# Designing a minibinder for a DUF1642 domain-containing protein

The target is a DUF1642 domain-containing protein, possibly just one domain of it. Its binding site spans several strands and nearby loops, mixing aromatic and small hydrophobic side chains with polar and charged ones.

Target sequence: MKMTVVTINMTEIIAPFIKKGEWVAFEGKDYTMYAEVEDIAFVNTSGCIAVYGAWGNESVMNVGDKGWQFAEQCRKATEDEQYWEERRRVFAARGRKNNEFHPGDFASNDKAVLTVQHQDHETGIVTVLVNNSDESFQVDPKELEIYFFAEDMAG

Starting binder, 65 residues: MSKRFFIFRLYTEDGPTPGHQIEAKNEKEAREKAKKRAKRYGAESAELLGEYETFAEALEAEMRY

Predicted starting complex, target first:
Amino acid sequence: MKMTVVTINMTEIIAPFIKKGEWVAFEGKDYTMYAEVEDIAFVNTSGCIAVYGAWGNESVMNVGDKGWQFAEQCRKATEDEQYWEERRRVFAARGRKNNEFHPGDFASNDKAVLTVQHQDHETGIVTVLVNNSDESFQVDPKELEIYFFAEDMAG
Amino acid sequence: MSKRFFIFRLYTEDGPTPGHQIEAKNEKEAREKAKKRAKRYGAESAELLGEYETFAEALEAEMRY
Repeated sequence: MKMTVVTINMTEIIAPFIKKGEWVAFEGKDYTMYAEVEDIAFVNTSGCIAVYGAWGNESVMNVGDKGWQFAEQCRKATEDEQYWEERRRVFAARGRKNNEFHPGDFASNDKAVLTVQHQDHETGIVTVLVNNSDESFQVDPKELEIYFFAEDMAG
Repeated sequence: MSKRFFIFRLYTEDGPTPGHQIEAKNEKEAREKAKKRAKRYGAESAELLGEYETFAEALEAEMRY
């Protein structure tokens, strides 16, 4: 009896919800890493499905480093996971640590436009001034959305 | 223009690692990227194992190393 080898696109079967341009989470042993999917490939000789992209999280600075992870260990990233990782990468692109604010940054707390006065090195707490006002207050950096980095507004 | 895929083996004090894929335009750029990645992994050196046109081709080759 002749055995016929059927070649199937396992990418479509095993990971039907992982597509280029989507954000995914890789579940490692003691960590989670995120990537926007750049490519997906099936390796016939091993039966592996791999997800290629720039993988990273807060603990791993990987801007510019790309690699692959097994699709079996990946899931779709949540909206919050995508938001925080994309945010981290925006800060990293300017050489800043995650949630690092500098004097002169423009930010928002969903109610007002704020100007950053300083950030406490130890606690991370940010002192801001409400634009068009004399009033300042302190806020957790995670509550701020960056509008303009100070260095981007310099002429 | 089109990026290619290079596979390097990193050599650490504990021995060689599995291959690492590096996306680059040419071998010179690939070696520069491999050197930076080697530092991050604590590796002493990196050996170029192959050059491929697509991620899938590189991945299949990597599985054979």

All structures and outcomes here are computed predictions that no measurement has verified. Each round makes one or two swaps in the current lead, the best design so far. Target residues are always marked as such, and all others belong to the binder.

## 1. K36->E

K36, in the first helix, has no steady contact with the target. What's K36->E likely to do to binding? Likely nothing, so the starting design remains the lead. E36 finds no steady partner either, although E60 gains a hydrogen bond to the backbone of target N44.

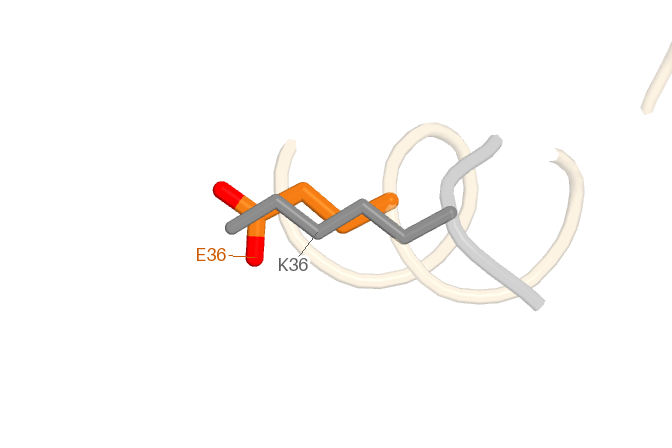
K36->E, with the old side chain gray and the new one orange; target residues, blue in close-ups, are too distant to appear here. In every panel, a dashed line is a polar contact in that particular model; only those that persist from model to model count as bonds in the text.

## 2. E62->M

E62, in the second helix, hydrogen-bonds to target W68. Briefly: E62->M and predicted binding? It impairs it greatly, and the swap is dropped. The binder can no longer be placed reliably, perhaps because methionine is a poor partner for the tryptophan's ring NH.

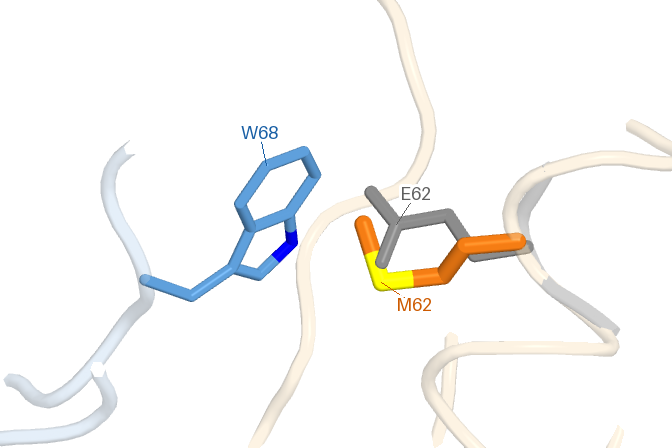
E62->M, overlaid on the lead's pose beside target W68.

## 3. F5->V + E23->Y

F5, in the first strand, rests against target Y52. E23, in the second, hydrogen-bonds to that tyrosine and forms a salt bridge with target K66, near the like-charged target E38. Does predicted binding survive F5->V + E23->Y intact? No, it weakens sharply, and the lead stands. No convincing bound arrangement emerges. Lost aromatic packing, lost charge pairing or both could be responsible.

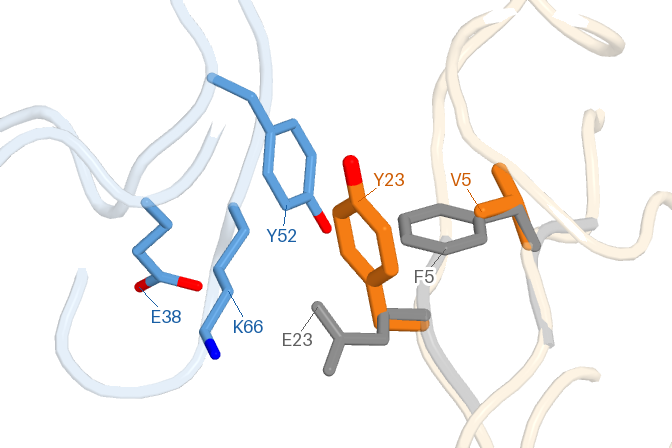
F5->V + E23->Y, overlaid on the lead's pose with target E38, Y52 and K66.

## 4. L59->E

L59, in the second helix, nestles against target V43, A50 and W68. What's L59->E likely to do to binding? Likely diminish it severely, so leucine stays. The binder's placement becomes uncertain, probably because burying a charge against this hydrophobic patch is costly.

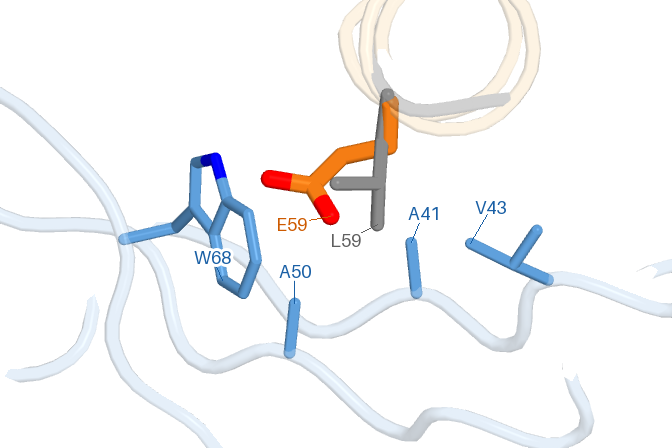
L59->E, overlaid on the lead's pose with target V43, A50 and W68.

## 5. P18->G

P18 sits in a loop with no lasting target contact. Briefly: P18->G and predicted binding? It improves it, and the swap joins the current lead. G18 makes no steady contact either, so contacts don't explain the gain. Glycine may let the loop relax where proline constrained it.

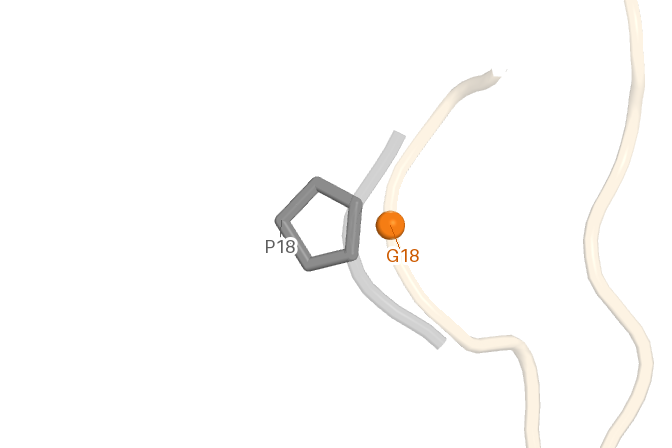
P18->G, with no target residue near enough to draw.

## 6. F55->L

F55, in the second helix, lies against target D39, A41, A50, Y52 and W68. Does predicted binding survive F55->L intact? No, it weakens greatly, and phenylalanine stays. The model finds no dependable fit. Leucine is hydrophobic too, but presumably cannot cover this surface as a broad, flat ring does.

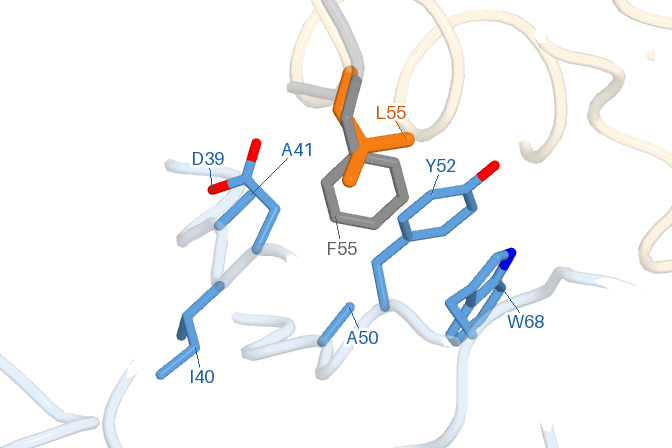
F55->L, overlaid on the lead's pose with target D39, A41, A50, Y52 and W68.

## 7. Q21->I

Q21, in the second strand, only grazes target Y52, K66 and W68. What's Q21->I likely to do to binding? Likely diminish it, so the lead is unchanged. I21 brushes target K66 and W68 but loses the tyrosine. Its shorter, branched side chain may lack the reach.

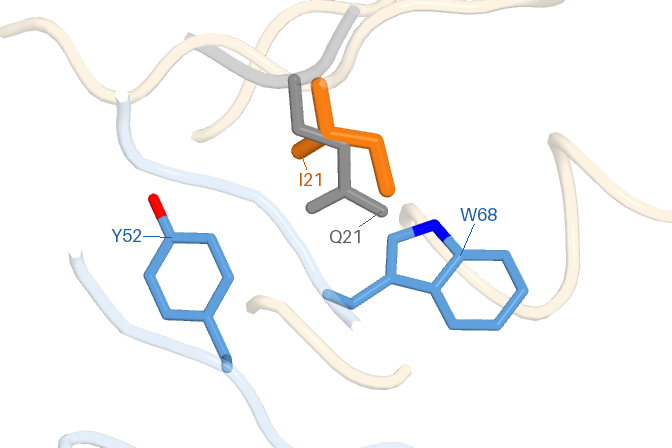
Q21->I beside target Y52 and W68.

## 8. R37->V + R40->F

In the first helix, R37 leans on target D65 and hydrogen-bonds to the backbone of target K66, while R40 forms a salt bridge with target D65. Briefly: R37->V + R40->F and predicted binding? The pair impairs it severely and is dropped. No reliable complex results. Losing both positive charges beside the aspartate is a plausible cause, though the two effects cannot be separated.

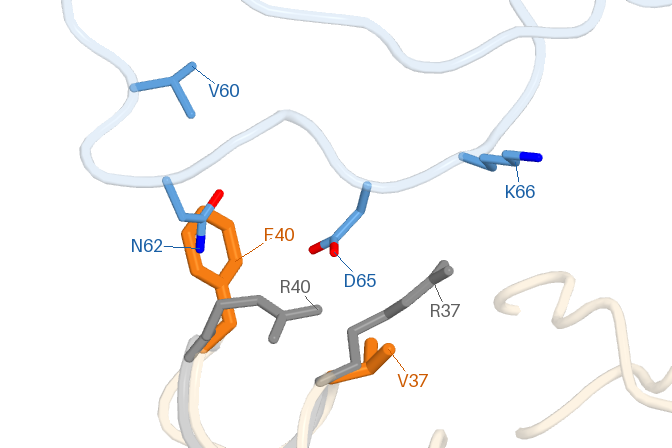
R37->V + R40->F, overlaid on the lead's pose with target N62, D65 and K66.

## 9. Q21->M

Q21 still sits at the fringe of target Y52, K66 and W68. Does predicted binding survive Q21->M intact? Yes, and it improves, giving a new lead. M21 settles against target Y52. A long, flexible, unbranched side chain seems able to provide nonpolar packing that neither glutamine nor isoleucine achieves.

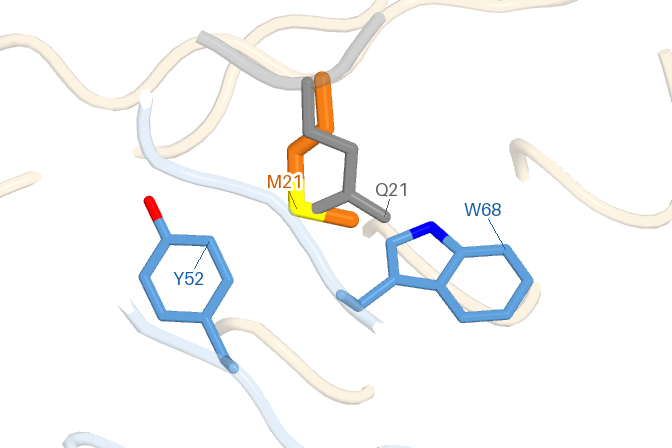
Q21->M beside target Y52 and W68.

## 10. E62->Y

E62 both touches and hydrogen-bonds to target W68. What's E62->Y likely to do to binding? Likely diminish it, so glutamate stays. Y62 lies against the tryptophan without the hydrogen bond, L59 loses target A50, and E60 gains contact with target N44. Together with round 2, this suggests that packing cannot replace the polar bond.

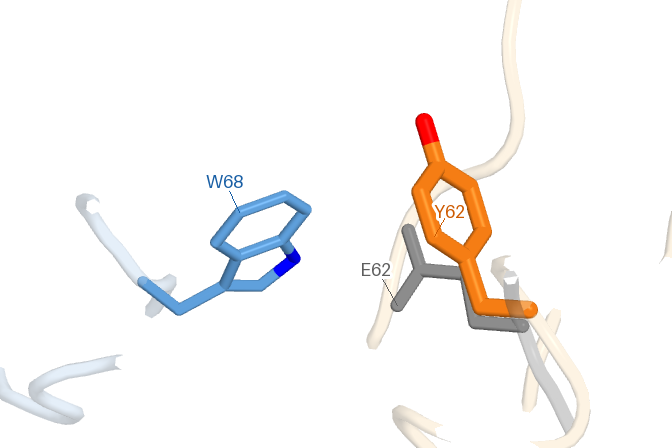
E62->Y beside target W68.

## 11. K36->E + L59->V

K36 has no steady target partner, while L59 contacts target V43, A50 and W68. Briefly: K36->E + L59->V and predicted binding? The pair improves it, and both swaps enter the current lead.

E36 remains without a partner. V59 keeps target V43 and W68 but gives up target A50, while E60 gains packing against target N44 and a hydrogen bond to the backbone of target T45. The smaller valine may let the helix settle nearer that loop. K36->E alone made little difference in round 1, which points toward valine, but L59->V is not tested alone.

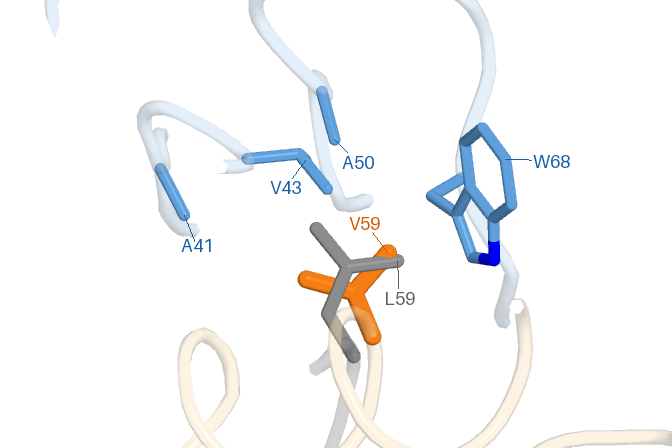
L59->V with target A41, V43, A50 and W68.

## 12. M21->D + F55->I

M21 now rests on target Y52 and W68. F55 shares both rings and also covers target D39, I40, A41 and A50. Does predicted binding survive M21->D + F55->I intact? No, it weakens drastically, and neither swap is kept. The binder has no trustworthy placement. A short, charged side chain beside the aromatics and the loss of the phenyl ring could each contribute.

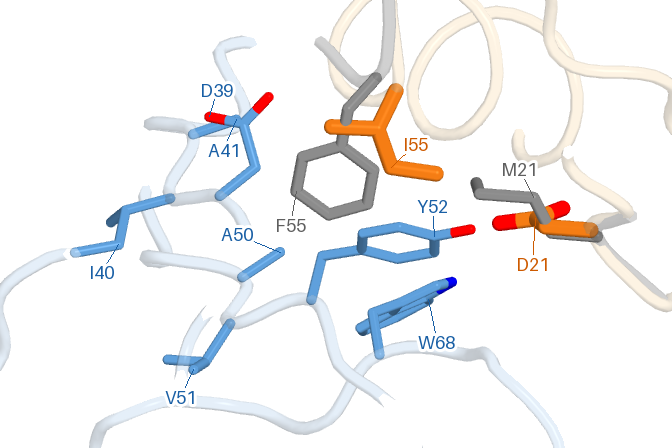
M21->D + F55->I, overlaid on the lead's pose with target A41, A50, Y52 and W68.

## 13. Y65->L

Y65, at the binder's C-terminus, makes no consistent target contact. What's Y65->L likely to do to binding? Likely nothing, and tyrosine stays. Leucine is equally unengaged, which probably explains the tolerance.

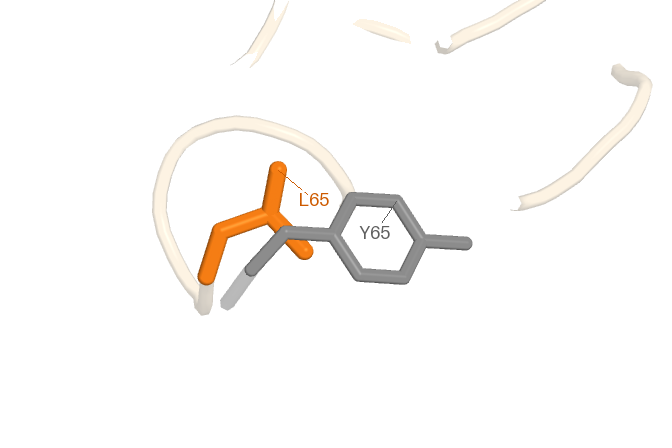
Y65->L, with no target residue near enough to draw.

## 14. V59->A

V59 fits against target V43 and W68. Briefly: V59->A and predicted binding? It impairs it, so valine stays. A59 only skims target V43 and loses the tryptophan. Alanine appears too small to fill the space.

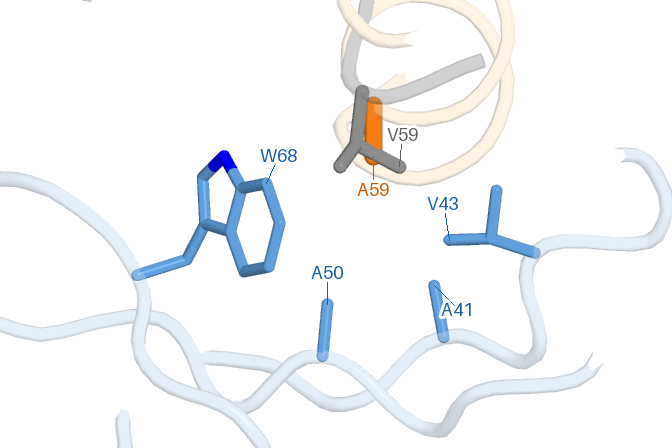
V59->A with target A41, V43, A50 and W68.

## 15. A56->S + E60->I

In the second helix, A56 lightly touches target A41. E60 lies against target V43 and N44, and hydrogen-bonds to the backbone of target N44 and T45 and to the threonine's side chain. Does predicted binding survive A56->S + E60->I intact? No, it weakens, and the lead stands. S56 grazes target I40 and A41, while I60 keeps only target V43. The lost hydrogen bonds are a likely cost, though serine may contribute too.

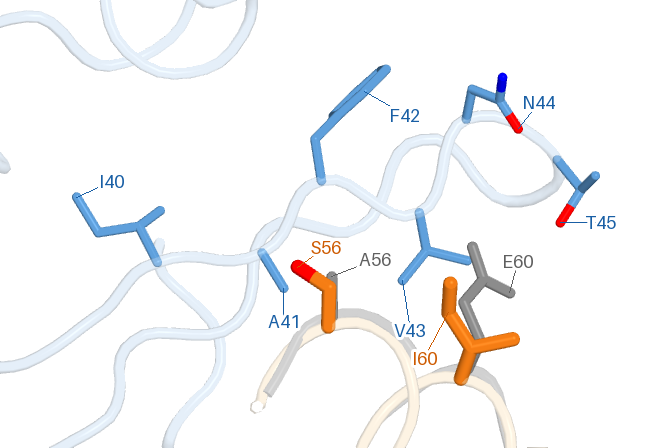
A56->S + E60->I with target I40, A41, V43, N44 and T45.

## 16. F55->M

F55 spans target D39, I40, A41, A50, Y52 and W68. What's F55->M likely to do to binding? Likely diminish it, so the swap is dropped. M55 keeps all of these except target W68. E60 also loses its packing against target N44 and its bond to the backbone of target T45, and M63 loses target V43. The ring may help seat the whole helix, a job flexible methionine seems to approximate better than leucine.

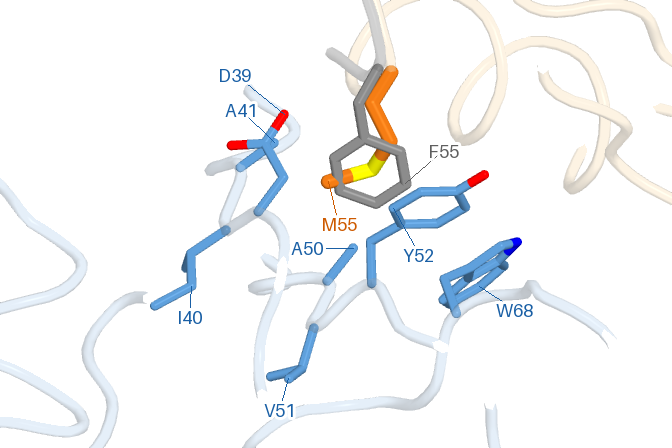
F55->M with target D39, I40, A41, A50, Y52 and W68.

## 17. E23->P

E23 touches and hydrogen-bonds to target Y52 and pairs with target K66, still close to target E38. Briefly: E23->P and predicted binding? It impairs it greatly, and glutamate stays. P23 simply rests against target K66, and M63 loses target V43. The missing polar bonds probably matter, and proline, lacking a backbone NH, may also distort the strand.

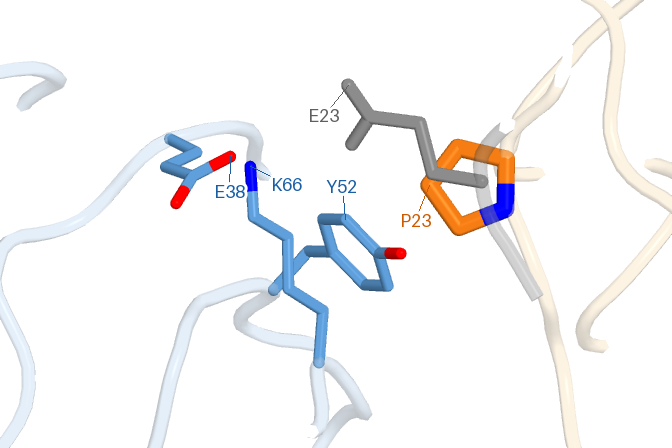
E23->P with target E38, Y52 and K66.

## 18. F5->Y

F5 lies against target Y52. Does predicted binding survive F5->Y intact? Yes, essentially intact, and the lead keeps phenylalanine. Y5 makes the same contact, suggesting that the shared ring does the work and the hydroxyl adds little.

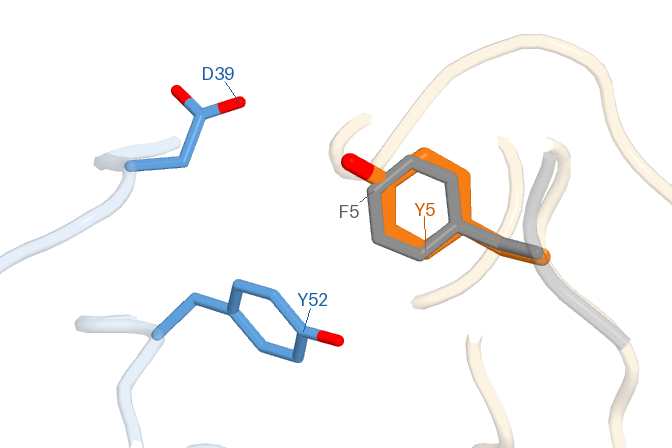
F5->Y beside target D39 and Y52.

## What this target wants from a binder

The best design carries P18->G + Q21->M + K36->E + L59->V and is predicted to bind far better than the start, with a confidently modelled interface.

Final sequence: MSKRFFIFRLYTEDGPTGGHMIEAKNEKEAREKAKERAKRYGAESAELLGEYETFAEAVEAEMRY

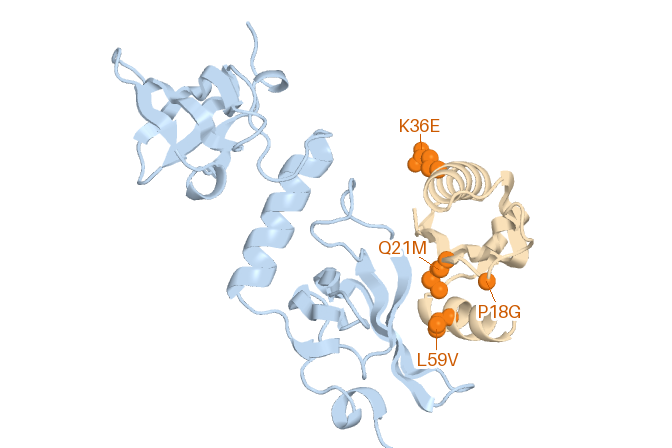
The final complex, with the target pale blue, the binder pale orange and the side chains that differ from the start as orange spheres.

The predictions favor closely fitted hydrophobic side chains over target V43, A50, Y52 and W68: phenylalanine at binder position 55, valine at 59 and long, flexible methionine at 21. Either phenylalanine or tyrosine serves at 5. M63 adds packing against target V43, W68 and F70, though it is never varied.

Around that patch, they favor specific polar partners: E23 for target Y52 and K66, E62 for target W68, E60 for target N44 and T45, and R37 and R40 for target D65. The evidence for E60 and the arginines comes from paired swaps. Away from the interface, glycine is preferred to proline at binder position 18, while 36 and 65 tolerate the swaps tried.

The predictions argue against a negative charge or a tiny side chain at 59, losing the ring at 55, isoleucine at 21, proline at 23, and trading the polar partners for hydrophobic bulk.